The target is a GST N-terminal domain-containing protein from Grimontia sp. AD028.

Target sequence: MNKIFKNAGLMPSKTIHTKKGRSMPELNAHNLYHKNYCPFCLKVRAALKMMNLDVALVDVGADREAYQELVTEGGRGMVPCLRIEHDDGTVEWMYESDDIIEYFEENFAK

Starting binder sequence: DIIEILRILREMLQQASDEEDREALIEIVRMLIEYLRSQEDFSEEARQLLIQILRLVESILERGSGYISFD

Predicted complex (target, then binder):
Amino acid sequence: MNKIFKNAGLMPSKTIHTKKGRSMPELNAHNLYHKNYCPFCLKVRAALKMMNLDVALVDVGADREAYQELVTEGGRGMVPCLRIEHDDGTVEWMYESDDIIEYFEENFAK
Amino acid sequence: DIIEILRILREMLQQASDEEDREALIEIVRMLIEYLRSQEDFSEEARQLLIQILRLVESILERGSGYISFD
């Protein structure tokens, strides 16, 4: 749940920022919520393959608890959606396939 | 796994009737062609799947409508 807030305690606001304003979560802190027969989900999976990134998949069509988490914590039952657990314990939910692809391109690509 | 992605893509192309879905799938085909061209070695299964996928795309593009079926 959202028990840890942004900027809380781990990263004082007055310290010198990294280039992204907070440390980048490790690749294993990411989960792609998806369904198999979803064109936009497949687009993200193909892009990740092109970038040689192995991101854990969560199949919301087969995992009812994962679907409920997506709706409750993410706010919408739509896929693809990227769940990002930041080092400070906050969880970010990023919707939209093109945004997800751009995120990985900018921060992990190549 | 690239094989799983290719199998799903082939199946979706075979069943796509909506132009928006077909356009999205064809974009994925372009991405995967670029990826596979960059690979020095990929399996015979991946090659055969790609050939089948390209035949499906060719049929879609030649007709320009959702009238195309491979069965």

Every structure and binding outcome described here comes from computation, not experiment.

What happens when Ile2, at the start of the binder's first helix, is changed to Gln?

Prediction: The effect is strongly negative, and the starting design is retained. Ile2 only grazes target Lys49, yet the Gln variant cannot be placed on the target with confidence. So light a contact does not readily explain so large a loss.

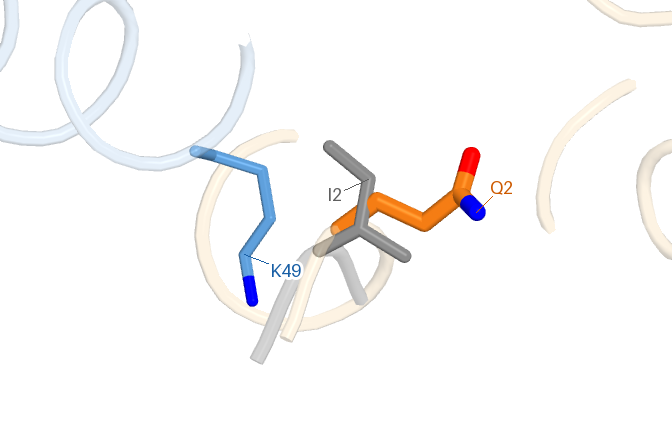
Binder Ile2 to Gln beside target Lys49, with the old side chain gray, the new one orange and the target's residues blue. Throughout, dashed lines are the polar contacts of just the one model drawn; the discussion ignores those that don't recur across predictions.

How does the binder respond to Ile8 to Leu in its first helix?

Prediction: This replacement has a positive effect and is carried forward. Both side chains rest against target Asn36, Tyr37 and Leu42. Leucine has the same size and hydrophobic character but branches farther from the backbone, so it may fit this patch or the helix better; the unchanged contacts cannot settle which.

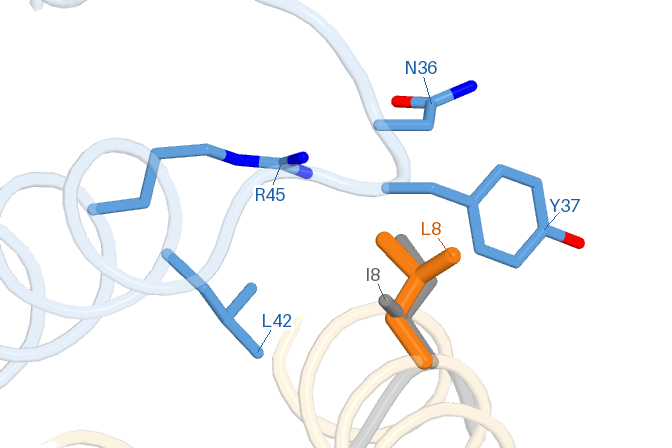
Binder Ile8 to Leu, with target Asn36, Tyr37, Leu42 and Arg45.

With Leu8 in place, what does Leu25 to Ala do in the binder's second helix?

Prediction: A large negative effect follows, so Leu25 stays. The leucine lies against target Pro39, whereas the Ala variant has no reliable bound arrangement. A methyl group is probably too short to cover the nonpolar proline ring.

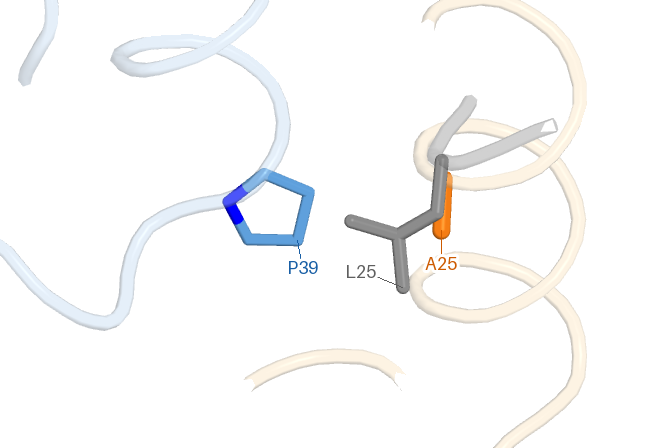
Binder Leu25 to Ala near target Pro39.

Does Tyr35 to Leu, late in the binder's second helix, help or hurt?

Prediction: The effect is strongly negative. Tyr35 packs against target Lys49 and Met50, and with leucine the binder's placement becomes uncertain. A broad aromatic ring may cover these long, flexible side chains in a way the smaller leucine cannot.

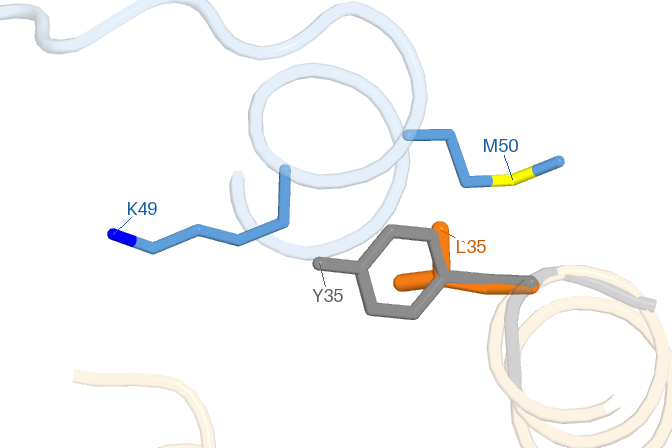
Binder Tyr35 to Leu beside target Lys49 and Met50.

What comes of combining Ile2 to Val in the binder's first helix with Met31 to Val and Leu32 to Tyr in its second?

Prediction: Together they have a strongly negative effect, leaving no dependable model of the complex. In the best design so far, Ile2 rests on target Lys49, Met31 spans target Lys43, Ala46, Ala47 and Met50, and Leu32 brushes target Ala46. Valine may lack methionine's reach and tyrosine may crowd the interface, but no single replacement can be blamed.

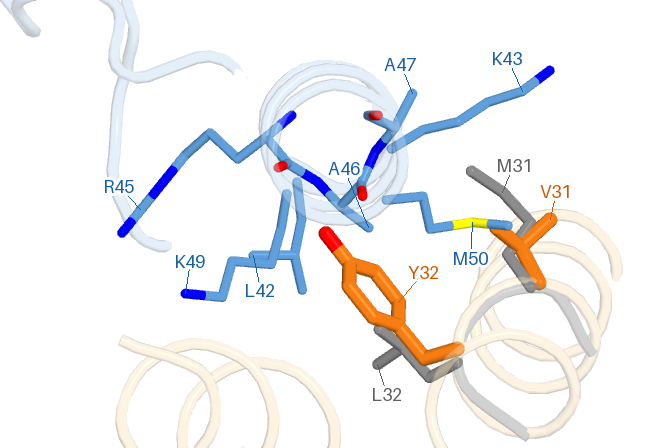
Binder Met31 to Val and Leu32 to Tyr, laid onto the earlier design's pose near target Lys43, Ala46, Ala47 and Met50.

How does a variant with Ile5 to Gln in the binder's first helix fare?

Prediction: The effect is negative and large. Ile5 sits against target Leu42 and Arg45, while the Gln variant finds no convincing position on the target. A polar amide is probably a poor partner for leucine and the hydrocarbon stem of arginine.

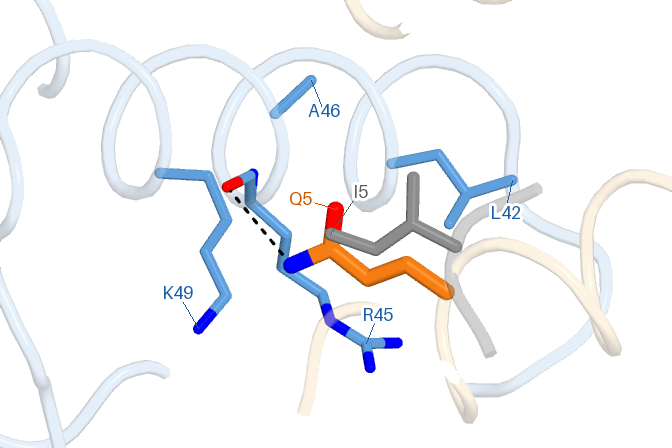
Binder Ile5 to Gln among target Leu42, Arg45, Ala46 and Lys49.

What if the binder takes Glu11 to Met in the first helix, plus Leu25 to Ile and Leu32 to Asn in the second?

Prediction: The combined effect is strongly negative, with no clear binding mode. Beforehand, Glu11 packs against target Tyr37 and hydrogen-bonds to it, Leu25 meets target Pro39, and Leu32 lightly touches target Ala46. Methionine is a poor hydrogen-bond partner, isoleucine shifts the branch point and asparagine adds polarity. Any of these could contribute.

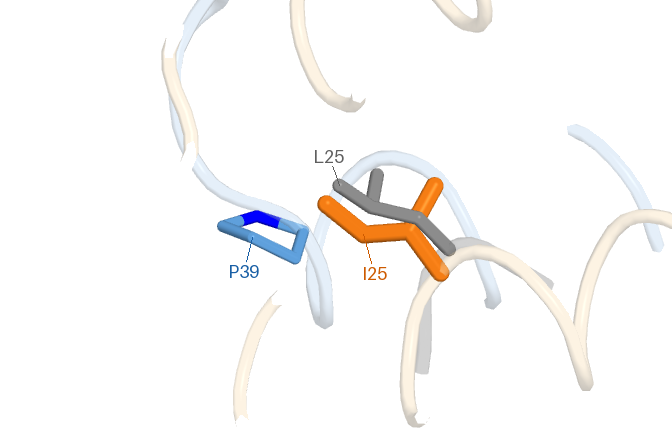
Binder Leu25 to Ile, laid onto the earlier design's pose beside target Pro39.

What is the effect of Asp21 to Ala, early in the binder's second helix?

Prediction: It is negative, and Asp21 is kept. Aspartate packs against target Pro39, which alanine only just reaches. This suggests that even a charged side chain can supply useful packing, although the lost charge may also matter.

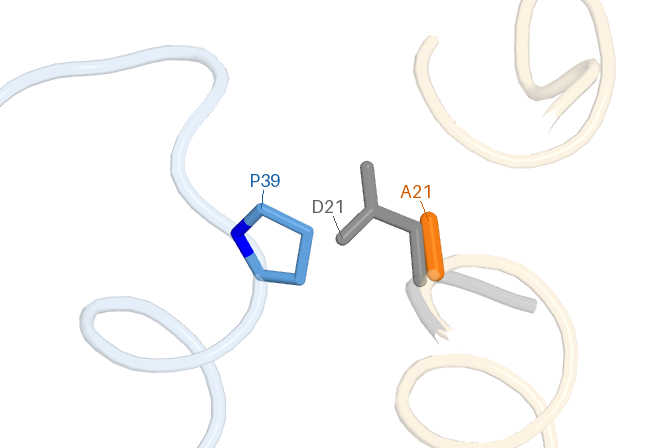
Binder Asp21 to Ala next to target Pro39.

How do Leu25 to Phe, Glu27 to Asp and Tyr35 to Phe, all in the binder's second helix, work out together?

Prediction: Their effect is negative, so none is adopted. Phe25 still meets target Pro39, and Asp27 keeps the salt bridge to target Lys43 while also packing against it. Phe35 stays on target Met50 but loses tyrosine's contact with target Lys49. That loss is a plausible cause, though this variant does not isolate it.

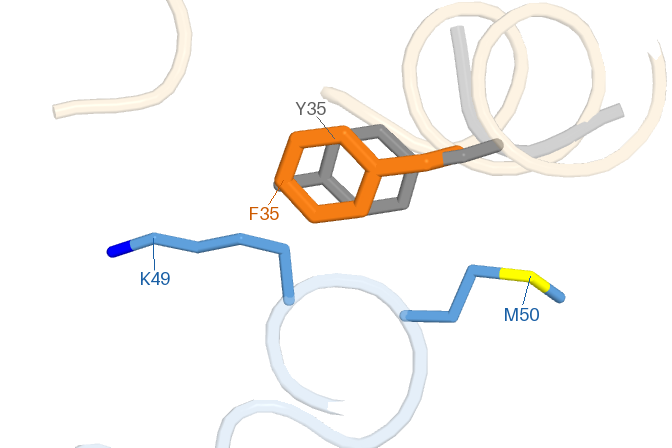
Binder Tyr35 to Phe, with target Lys49 and Met50.

What follows from Ile2 to Asp, Ile5 to Tyr and Leu8 back to Ile in the binder's first helix?

Prediction: A strongly negative effect results, and the binder can no longer be positioned reliably. In the best design so far, Ile2 contacts target Lys49, Ile5 contacts target Leu42 and Arg45, and Leu8 contacts target Asn36, Tyr37 and Leu42. The variant undoes an earlier gain while bringing charge and bulk into a hydrophobic strip, and the share of each change is unknown.

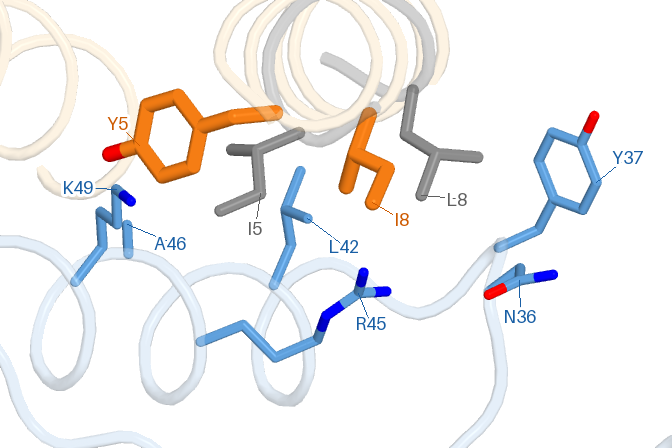
Binder Ile5 to Tyr and Leu8 to Ile, laid onto the earlier design's pose near target Asn36, Tyr37, Leu42 and Arg45.

Does Ala24 to Thr in the binder's second helix help or hurt?

Prediction: The effect is positive, and Thr24 joins Leu8 in the best design so far. Alanine packs only against target Phe40, whereas threonine reaches target Pro39 as well. The slightly larger, branched side chain probably fills space beside these neighboring rings.

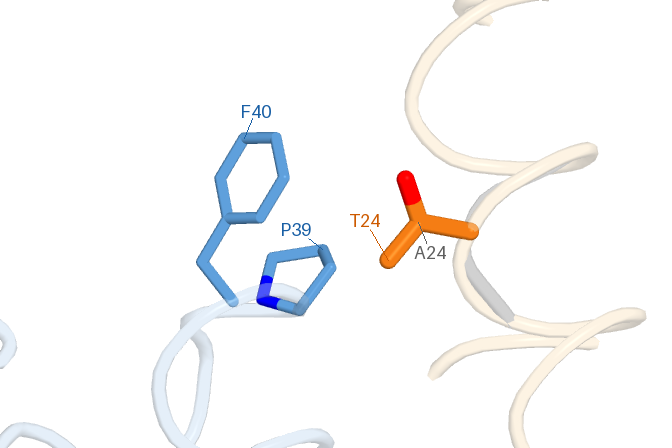
Binder Ala24 to Thr by target Pro39 and Phe40, with the old binder laid onto the new pose.

What does Glu20 to Asp, near the start of the binder's second helix, do?

Prediction: The effect is essentially neutral, and Glu20 remains. Glutamate skims target Phe40, and the shorter aspartate makes no lasting contact with the target. With the charge preserved, losing that marginal touch appears to cost little.

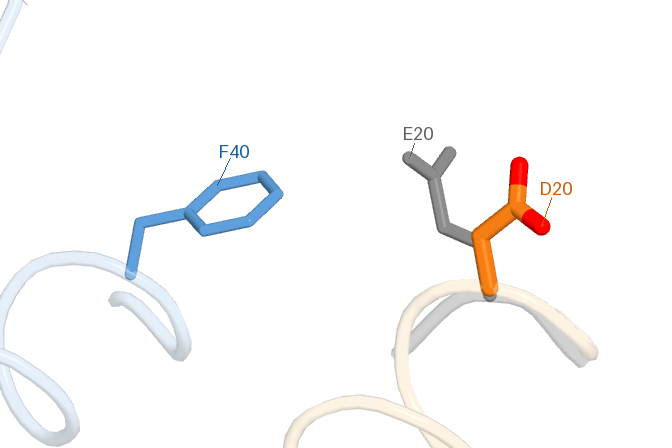
Binder Glu20 to Asp near target Phe40.

How does the design respond to Ile28 to Gln, midway along the binder's second helix?

Prediction: This replacement has a large negative effect. Ile28 nestles against target Leu42 and Lys43, and with glutamine no trustworthy complex emerges. As at binder position 5, an amide seems ill suited to the nonpolar surface around target Leu42.

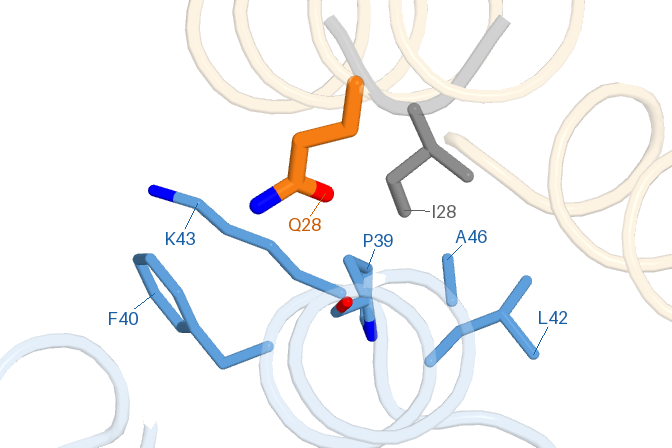
Binder Ile28 to Gln, laid onto the earlier design's pose among target Pro39, Phe40, Leu42, Lys43 and Ala46.

What happens with Leu25 to Asn in the binder's second helix?

Prediction: The effect is strongly negative. Leucine's packing against target Pro39 dwindles to a faint touch, and added packing between binder Glu34 and target Met50 does not make up for it. Alongside the alanine result, this suggests that position 25 needs both hydrophobic character and enough length.

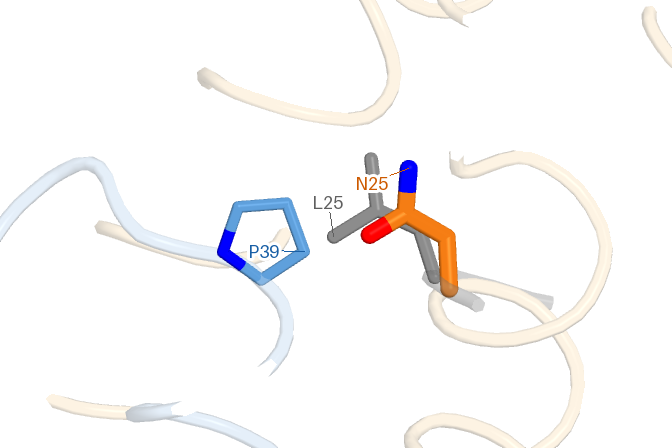
Binder Leu25 to Asn beside target Pro39.

How does a variant fare with Ile5 to Thr and Leu9 to Asp in the binder's first helix and Glu34 to Ala in its second?

Prediction: The effect is negative by a wide margin, and the bound arrangement is unresolved. Ile5 and Leu9 both pack against target Leu42, with Ile5 also meeting target Arg45, while Glu34 only brushes target Ile4 and Met50. Putting a hydroxyl and a charge beside target Leu42 is a likely problem, but the replacements are not separated here.

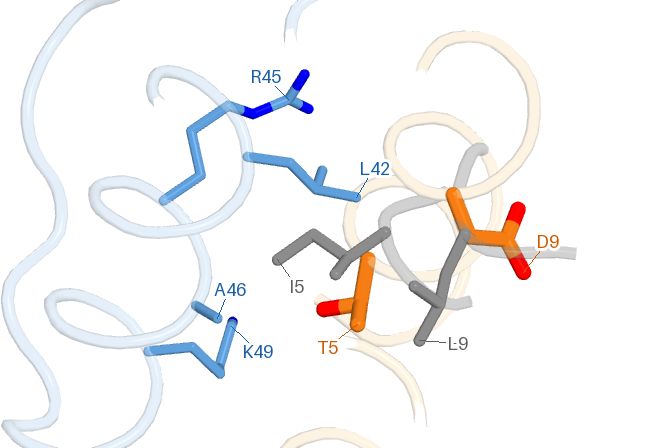
Binder Ile5 to Thr and Leu9 to Asp, laid onto the earlier design's pose near target Leu42, Arg45, Ala46 and Lys49.

What comes of Glu27 to Gln and Glu34 to Ile in the binder's second helix, together with Ile60 to Val in its third?

Prediction: The effect is positive, and all three are carried forward with Leu8 and Thr24. Glu27's salt bridge and packing with target Lys43 give way to a hydrogen bond from Gln27. Ile34 packs against target Met50, where glutamate only grazes that residue and target Ile4. Position 60 has no persistent target contact before or after. A hydrophobic partner for methionine could explain the gain, but the credit belongs to the set.

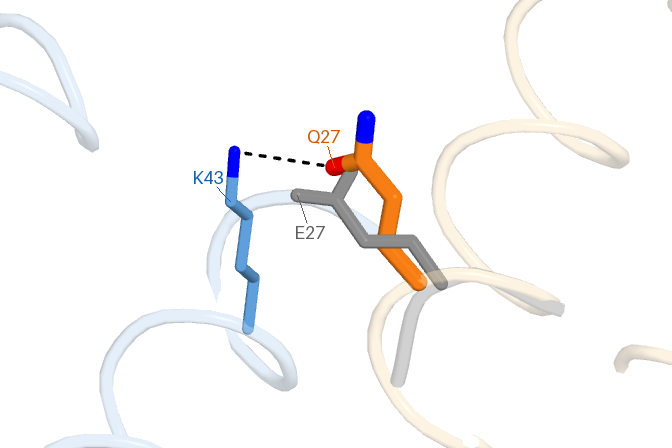
Binder Glu27 to Gln with target Lys43.

What is the effect of Gln15 to Arg, late in the binder's first helix?

Prediction: It is about neutral, so Gln15 is kept. Neither side chain holds a contact with the target, which probably explains why the added positive charge matters so little.

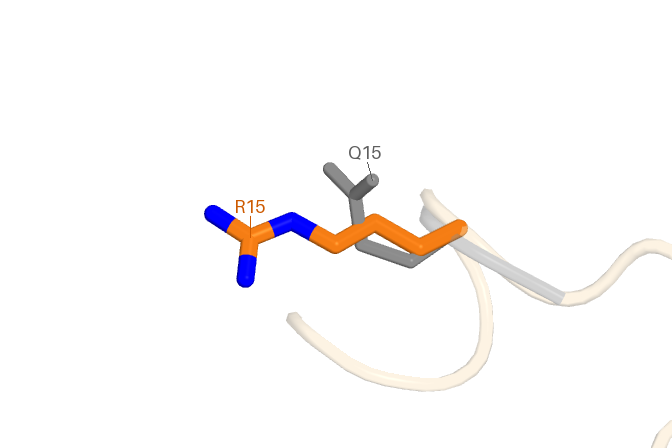
Binder Gln15 to Arg, with the old binder laid onto the new pose and no target residue close enough to draw.

What if the binder's first helix takes Glu4 to Met, Ile5 to Leu and Glu11 to Leu?

Prediction: These replacements have a strongly negative effect. Glu4's salt bridge to target Arg45 disappears, and Met4 finds no stable partner on the target. Leu5 keeps target Arg45 but trades target Leu42 for Lys49. Leu11 still packs against target Tyr37 but cannot hydrogen-bond to it, and binder Leu8 loses its own contact with that ring. Lost polar interactions and shifted packing may both contribute.

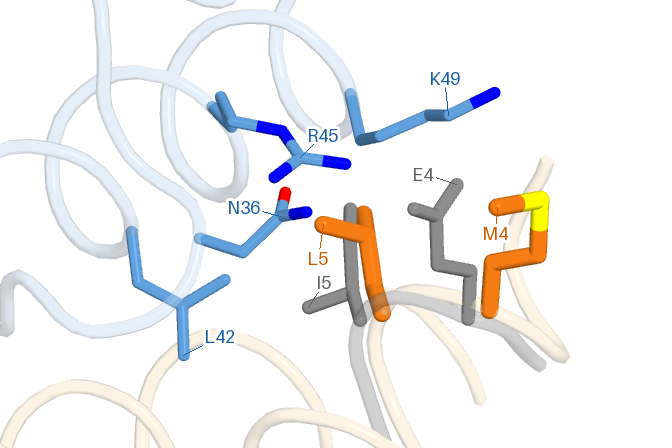
Binder Ile5 to Leu and Glu4 to Met, with target Asn36, Leu42, Arg45 and Lys49.

The best design overall carries Ile8 to Leu, Ala24 to Thr, Glu27 to Gln, Glu34 to Ile and Ile60 to Val. Relative to the start, the predicted effect is strongly positive, and the interface is modelled with confidence.

Final binder sequence: DIIEILRLLREMLQQASDEEDRETLIQIVRMLIIYLRSQEDFSEEARQLLIQILRLVESVLERGSGYISFD

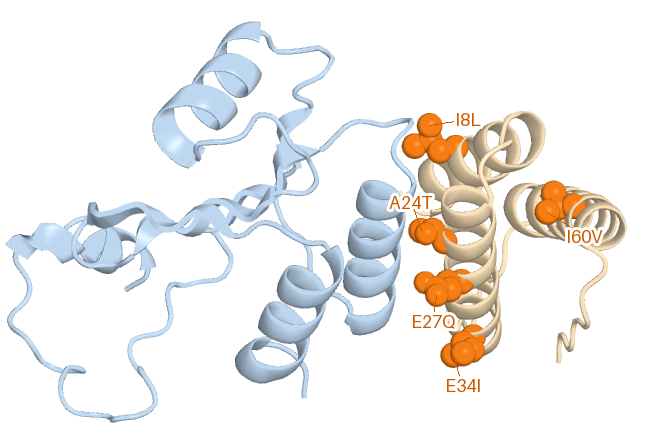
The whole final complex, with the target pale blue, the binder pale orange and the side chains that differ from the start as orange spheres.

For this target, the predictions favor two binder helices presenting a largely hydrophobic face to the stretch from target Asn36 to Met50. Binder Ile5, Leu8, Leu9, Met12 and Ile28 gather around target Leu42, with leucine preferred to isoleucine at position 8. Target Pro39 is best served by binder Leu25 and Asp21, along with Thr24, which also reaches target Phe40. Around target Met50, the favored binder offers a long Met31, a hydrophobic Ile34 and an aromatic Tyr35, although only position 35 is tested alone.

The favored design also keeps polar partners: binder Glu4 for target Arg45, Glu11 for target Tyr37 and Gln27 for target Lys43, with the evidence for each coming from combined replacements. Binder positions 15 and 20 tolerate the replacements tried, whereas Ile2 is worth keeping despite its modest contact. The predictions argue against polar side chains at binder positions 5, 25 and 28, against shrinking Asp21, Leu25 or Tyr35, and, more tentatively, against exchanging the first helix's polar contacts for hydrophobic ones.